The target is an XRE family transcriptional regulator from Faecalibacterium.

Target sequence: MDFPTKIKMAEAVAKVKEAELARRMDTTPQAFNQRMKTGKFKYEELEQMAQAMGAELVVNFRFPDGTEV

Starting minibinder sequence: GNSDSLTIRELAELAARSGEVQLRLEFNFPDTGTSITEYVGMSKDAARDAIRSLLDALKDDPADREKRAQLEALLKALS

The two are predicted to dock like this:
Amino acid sequence: MDFPTKIKMAEAVAKVKEAELARRMDTTPQAFNQRMKTGKFKYEELEQMAQAMGAELVVNFRFPDGTEV
Amino acid sequence: GNSDSLTIRELAELAARSGEVQLRLEFNFPDTGTSITEYVGMSKDAARDAIRSLLDALKDDPADREKRAQLEALLKALS
Repeated sequence: MDFPTKIKMAEAVAKVKEAELARRMDTTPQAFNQRMKTGKFKYEELEQMAQAMGAELVVNFRFPDGTEV
Repeated sequence: GNSDSLTIRELAELAARSGEVQLRLEFNFPDTGTSITEYVGMSKDAARDAIRSLLDALKDDPADREKRAQLEALLKALS
């Protein structure tokens, strides 16, 4: 799974250091780094993370025939 | 209006035919126009859980009412 890599790309676009993102997520850099290794985030945490980086979180579901909802 | 999206019936029929679901996650940066996009493949069970989590996140915002209704219909179709 490449999701933690995408979060690091978003950090770079936002010009927010990962330690600062951790602070905005009300956690320590060490704890956040462990979360990044697992890549397991709840949807509300992803929305909080997006807001912390000045991004909008967009979520859609895509089916095998290519249709998105 | 349903001109902007699939109807609830169409969503339910699509979900009933689907064997697997992909979640598309995007961080969209409106100030720069940049988007970072990821696709996560999931089973029907995992998709059901993800939809429930999203419904919880959308619960208190009237602006999300149409999206919530679409997700609820999809959740029912995946049951």

Nothing here comes from a binding experiment; every structure and outcome is a prediction.

The first step combines A50I, S53R and L74S. In the starting binder, A50 rests against target F61, S53 grazes target Y43, and L74 lies against target F63. The variant scores below the start, which remains the current lead. It has no reliable pose, so blame is hard to assign, though serine is a poor replacement for leucine beside an aromatic ring.

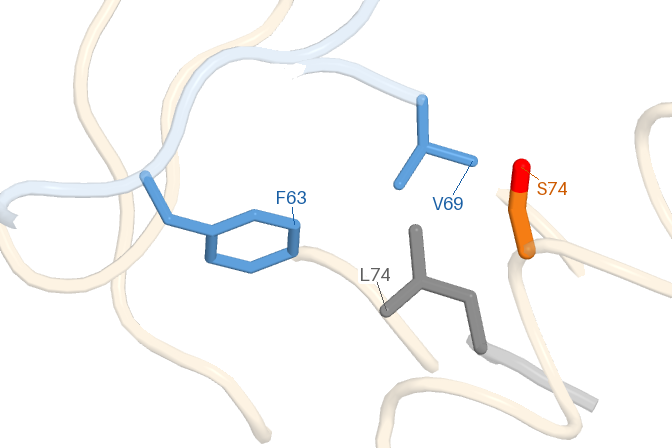
L74S overlaid on the starting pose near target F63 and V69, with the old side chain gray, the new one orange and target residues blue. Dashes in these pictures mark polar contacts in a single prediction; a bond that most other predictions lack is treated as absent in the text.

Next come S18L, F27I and A47P. Binder S18 and A47 only brush target P64 and F61, respectively, while F27 sits among target F3, A10, A50, M53, A55 and L57. These substitutions are predicted to diminish binding, and no dependable pose emerges. Isoleucine may underfill the hydrophobic pocket, and proline may disrupt the binder's second helix.

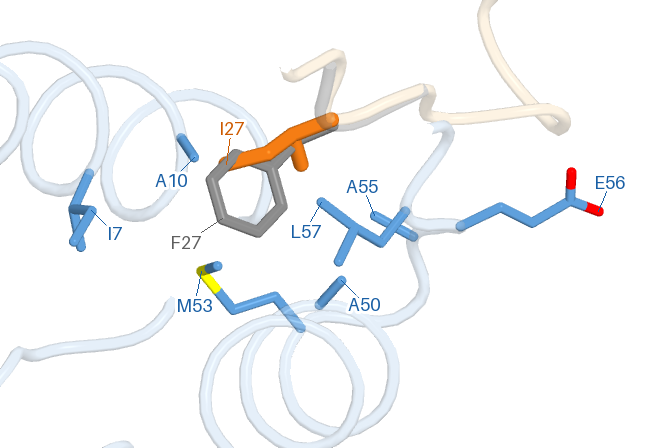
F27I among target residues including A10, A50, M53 and L57.

L54V shortens a side chain on that helix that contacts target V59 and F61. The result is a better predicted binder and becomes the current lead. V54 packs against target Y43, and binder Q70 reaches target V69. The smaller residue may let the helices settle more comfortably on the target.

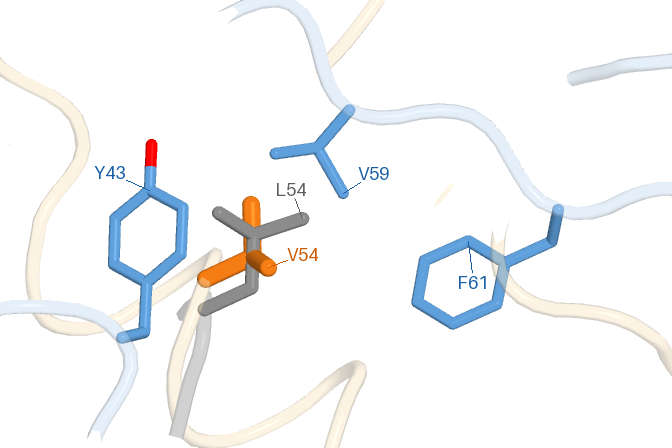
L54V with target Y43, V59 and F61.

The following step makes V21M, I36W and A57N. Binder V21 touches target F61 and F63, I36 lies along target K6, M9, A10 and V13, and A57 meets target Y43. This design scores far below the current lead and cannot be placed with confidence. All three replacements are larger, so crowding is plausible.

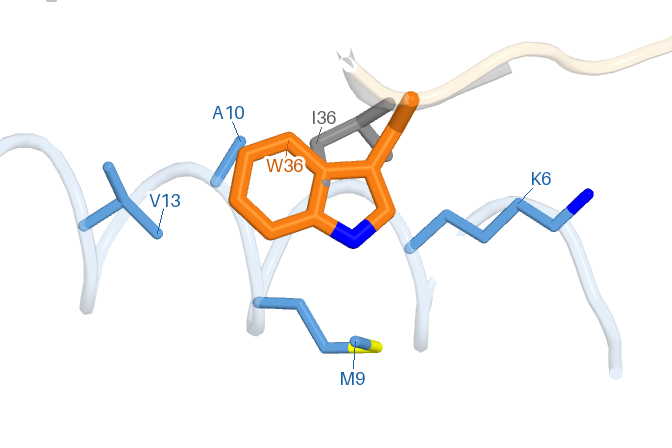
I36W beside target K6, M9, A10 and V13.

F27M, T37D and K67H change the binder's pocket-filling phenylalanine, a threonine whose backbone hydrogen-bonds to target K6, and a lysine that bonds to the backbone of target V59. Together they are predicted to destabilize the complex severely. There is no trustworthy pose, but methionine lacks the ring's flat surface and histidine lacks lysine's reach, and either could matter.

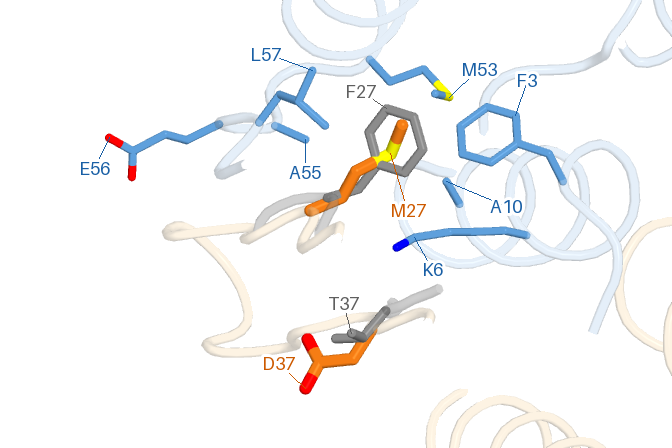
F27M and T37D with target residues including F3, K6, A10 and M53.

L6E, L23N and R24F are tried together. Binder L6 contacts target T67, L23 covers target V59 and F61, and R24 pairs its backbone with target N60, with further hydrogen bonding and packing there. The variant is a much poorer predicted binder, with an uncertain placement. Putting polar groups at hydrophobic contacts is a likely cost, inseparable here from losing the arginine.

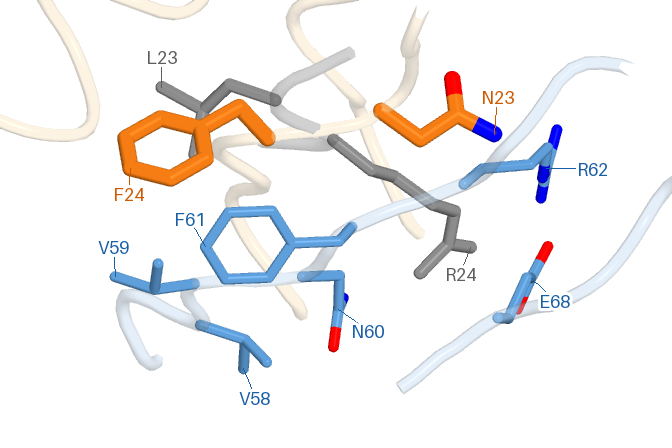
R24F and L23N near target V59, N60, F61 and E68.

Another step brings L11V, E20K and R24Y. Binder L11 leans on target V69, E20 skims target P64, and R24 engages target N60. The set is predicted to diminish binding sharply, and the pose is again unresolved. An aromatic ring may suit binder position 24 poorly, although neither ring is tested alone.

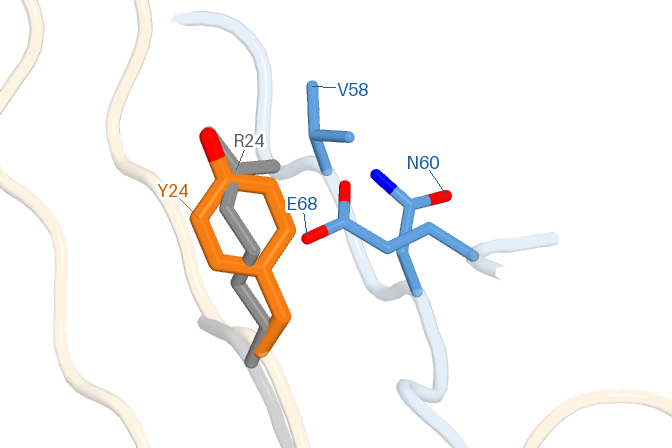
R24Y with target V58, N60 and E68.

L23K, R24S and E38W revisit the binder strand facing target V59, N60 and F61, and replace a glutamate that touches target F3 and forms a salt bridge with target K6. The design scores below the current lead. K23 retains the leucine's partners, S24 keeps the backbone pairing but loses the additional hydrogen bond, and W38 contacts target F3, K6 and I7 without the salt bridge. The lost polar interactions, or a charge against hydrophobic surface, may outweigh the added packing.

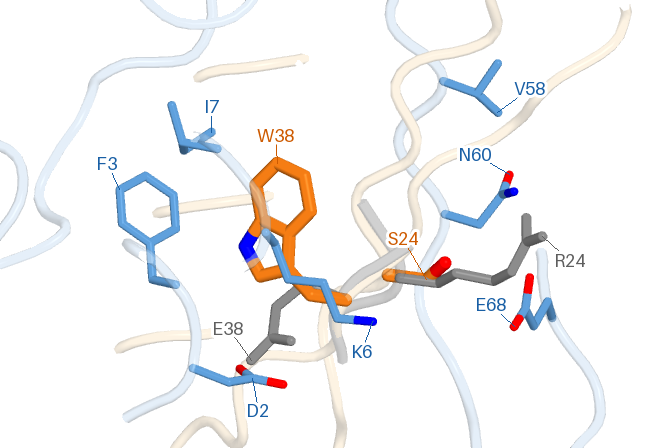
E38W and R24S with target residues including F3, K6, I7 and N60.

T37V alters the residue whose backbone bonds to target K6. Predicted binding is essentially unchanged, and the current lead keeps its threonine. The bond survives, as expected of a main-chain interaction, though binder R24 loses a hydrogen bond to target N60.

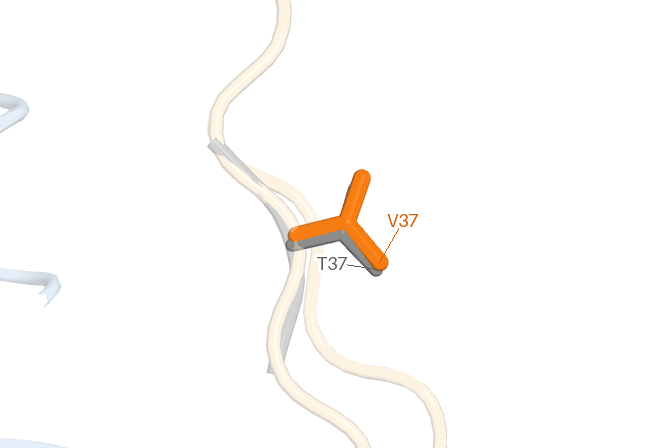
T37V, with no target residue near enough to be drawn.

S3P, E38H and S53D follow. Binder S3 has no consistent partner, E38 contacts target F3 and K6, and S53 just reaches target Y43. The combination is predicted to boost binding, and all three substitutions carry forward. P3 still makes no steady contact, H38 packs against target D2, F3 and K6, and D53 hydrogen-bonds to the backbone of target Y43. Contacts around the binder's first helix also rearrange. The new bond may help, as may removing a negative charge near target D2, but neither effect is isolated.

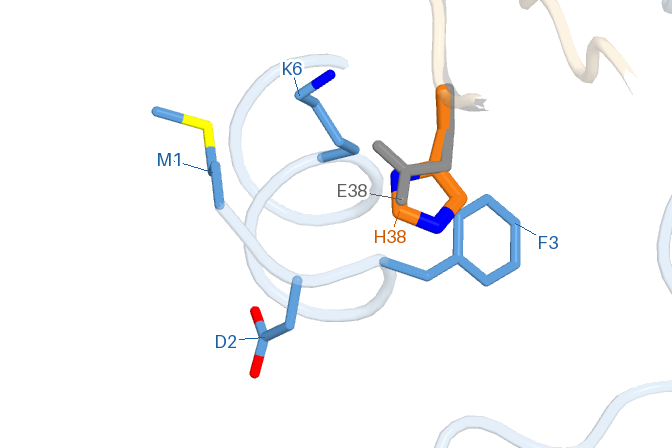
E38H beside target M1, D2, F3 and K6.

The next step makes L6A, E20K and V54T. In the current lead, L6 touches target D65, E20 grazes target P64, and V54 sits against target Y43 and F61. This gives a poorer predicted binder. A6 has no stable contact, K20 remains peripheral, and T54 keeps target Y43 but loses F61. Threonine resembles valine in shape, so its hydroxyl may be unwelcome among these rings, though shortening binder L6 could also contribute.

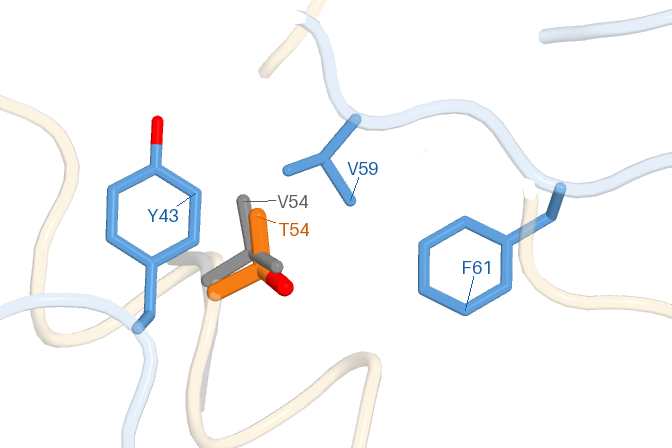
V54T with target Y43, V59 and F61.

L25I changes a residue of the binder's first strand that contacts target F3, L46 and V59. It is predicted to stabilize the complex and is retained. I25 keeps target F3 and L46 but leaves V59, so the contacts do not explain the gain. Isoleucine's preference for β-strands is one possibility.

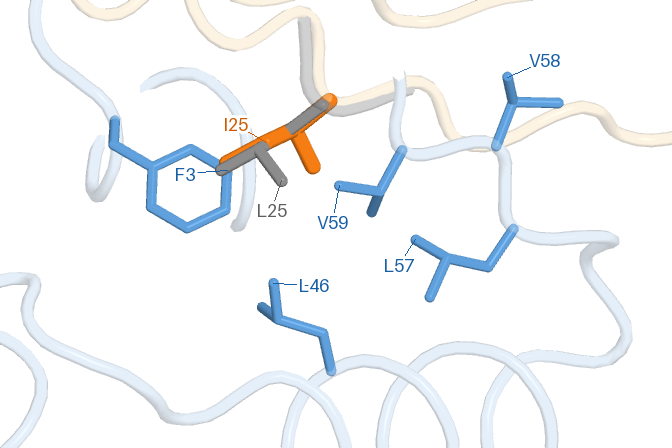
L25I among target residues including F3, L46 and V59.

V21I, I51L and A57G act on binder residues touching target F61 and F63, F61 alone, and Y43, respectively. The variant scores above the current lead and replaces it. I21 and L51 keep the same partners, while G57 only brushes target Y43 and E44. A subtly better fit around target F61 is possible, but the contacts offer no clear explanation.

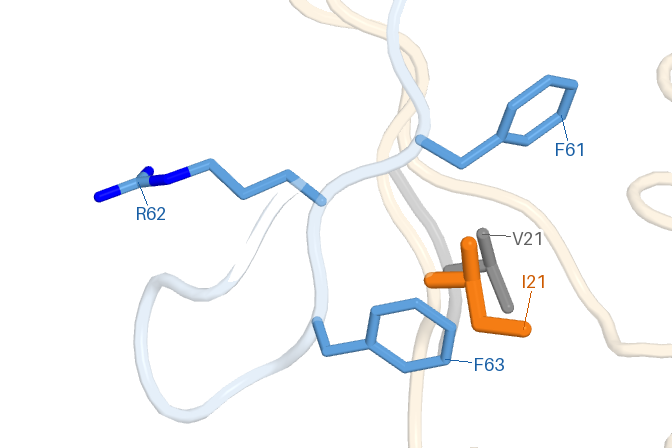
V21I beside target F61, R62 and F63.

Then come T34F, L51D and K67R. Binder T34 touches target V13, L51 rests on target F61, and K67 hydrogen-bonds to target N60 and the backbone of V59. These are predicted to destabilize the complex greatly. The binder shifts: F34 stays on target V13, but D51 meets target M1 and forms a salt bridge with K6, and R67 moves to target A12 and V13. Binder D53 loses its bond to target Y43. A carboxylate at the hydrophobic F61 site could drive this displacement.

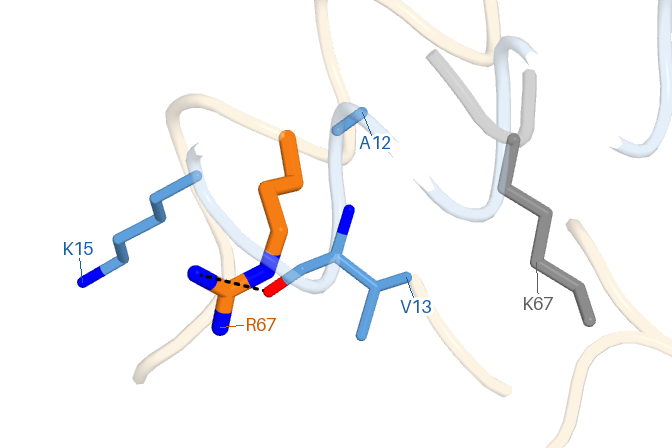
K67R near target A12, V13 and K15, with the earlier binder overlaid on the new pose.

A15L, I36L and V54A are introduced together. Binder A15 skims target F63, I36 lies on target K6, M9 and A10, and V54 contacts target Y43 and F61. The design scores far below the current lead. L15 now packs against target F63, but L36 loses target K6, A54 loses target F61, and binder F27 loses target A10 and M49. Looser packing on both sides of the interface probably outweighs the gain.

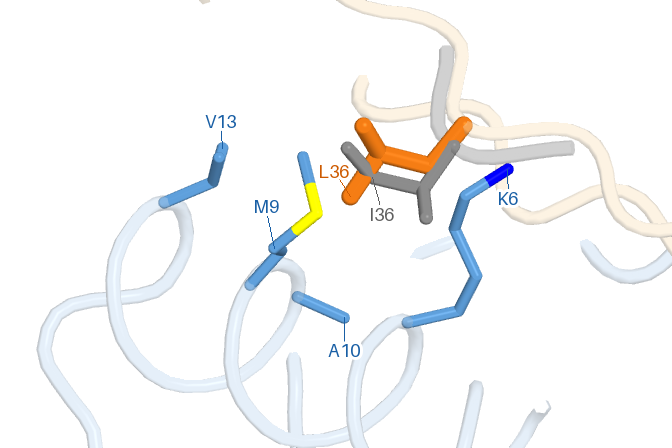
I36L with target K6, M9, A10 and V13.

K67Q replaces the lysine that bonds to target V59 and N60. On its own, it is predicted to diminish binding. Q67 holds the backbone of target V59 but loses N60, suggesting that lysine's length or charge is useful here.

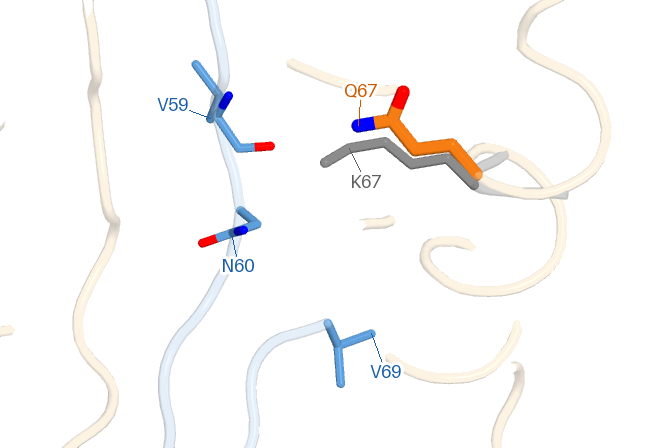
K67Q near target V59, N60 and V69.

The best design overall carries S3P, V21I, L25I, E38H, I51L, S53D, L54V and A57G. It is a far better predicted binder than the start, with a confidently modelled interface.

Final sequence: GNPDSLTIRELAELAARSGEIQLRIEFNFPDTGTSITHYVGMSKDAARDALRDVLDGLKDDPADREKRAQLEALLKALS

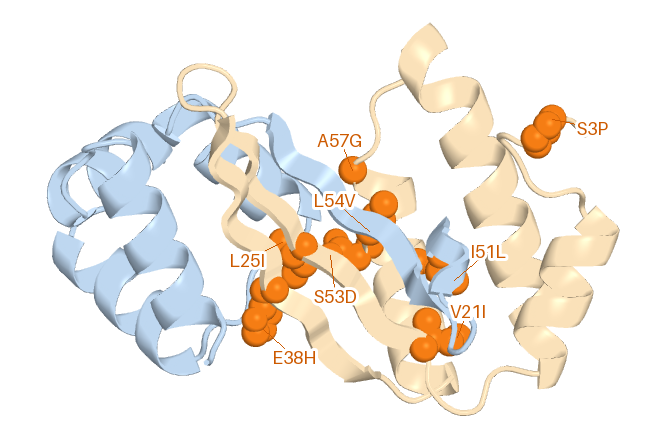
The final complex, with the target pale blue, the binder pale orange and side chains that differ from the start as orange spheres.

The predictions favor a binder strand whose Q22, R24, E26 and N28 pair backbones with target R62, N60, V58 and E56. The alternating binder residues should stay hydrophobic: I21 and L23 over the target's V59, F61 and F63 patch, β-branched I25 against target F3 and L46, and aromatic F27 and F29 near target A10 and M53. On the neighboring strand, binder I36 and H38 cover the surface around target K6.

On the binder's helices, the predictions favor aliphatic residues at 51, 54 and 74 against the target's aromatic rings, with valine preferred to leucine at 54. Lysine at 67 and, less certainly, aspartate at 53 supply useful hydrogen bonds. The changes to avoid are polar or charged groups at these hydrophobic contacts, loss of the binder's F27 ring, and aromatic bulk at binder positions 24 and 36, although each of those cautions rests on substitutions made in combination.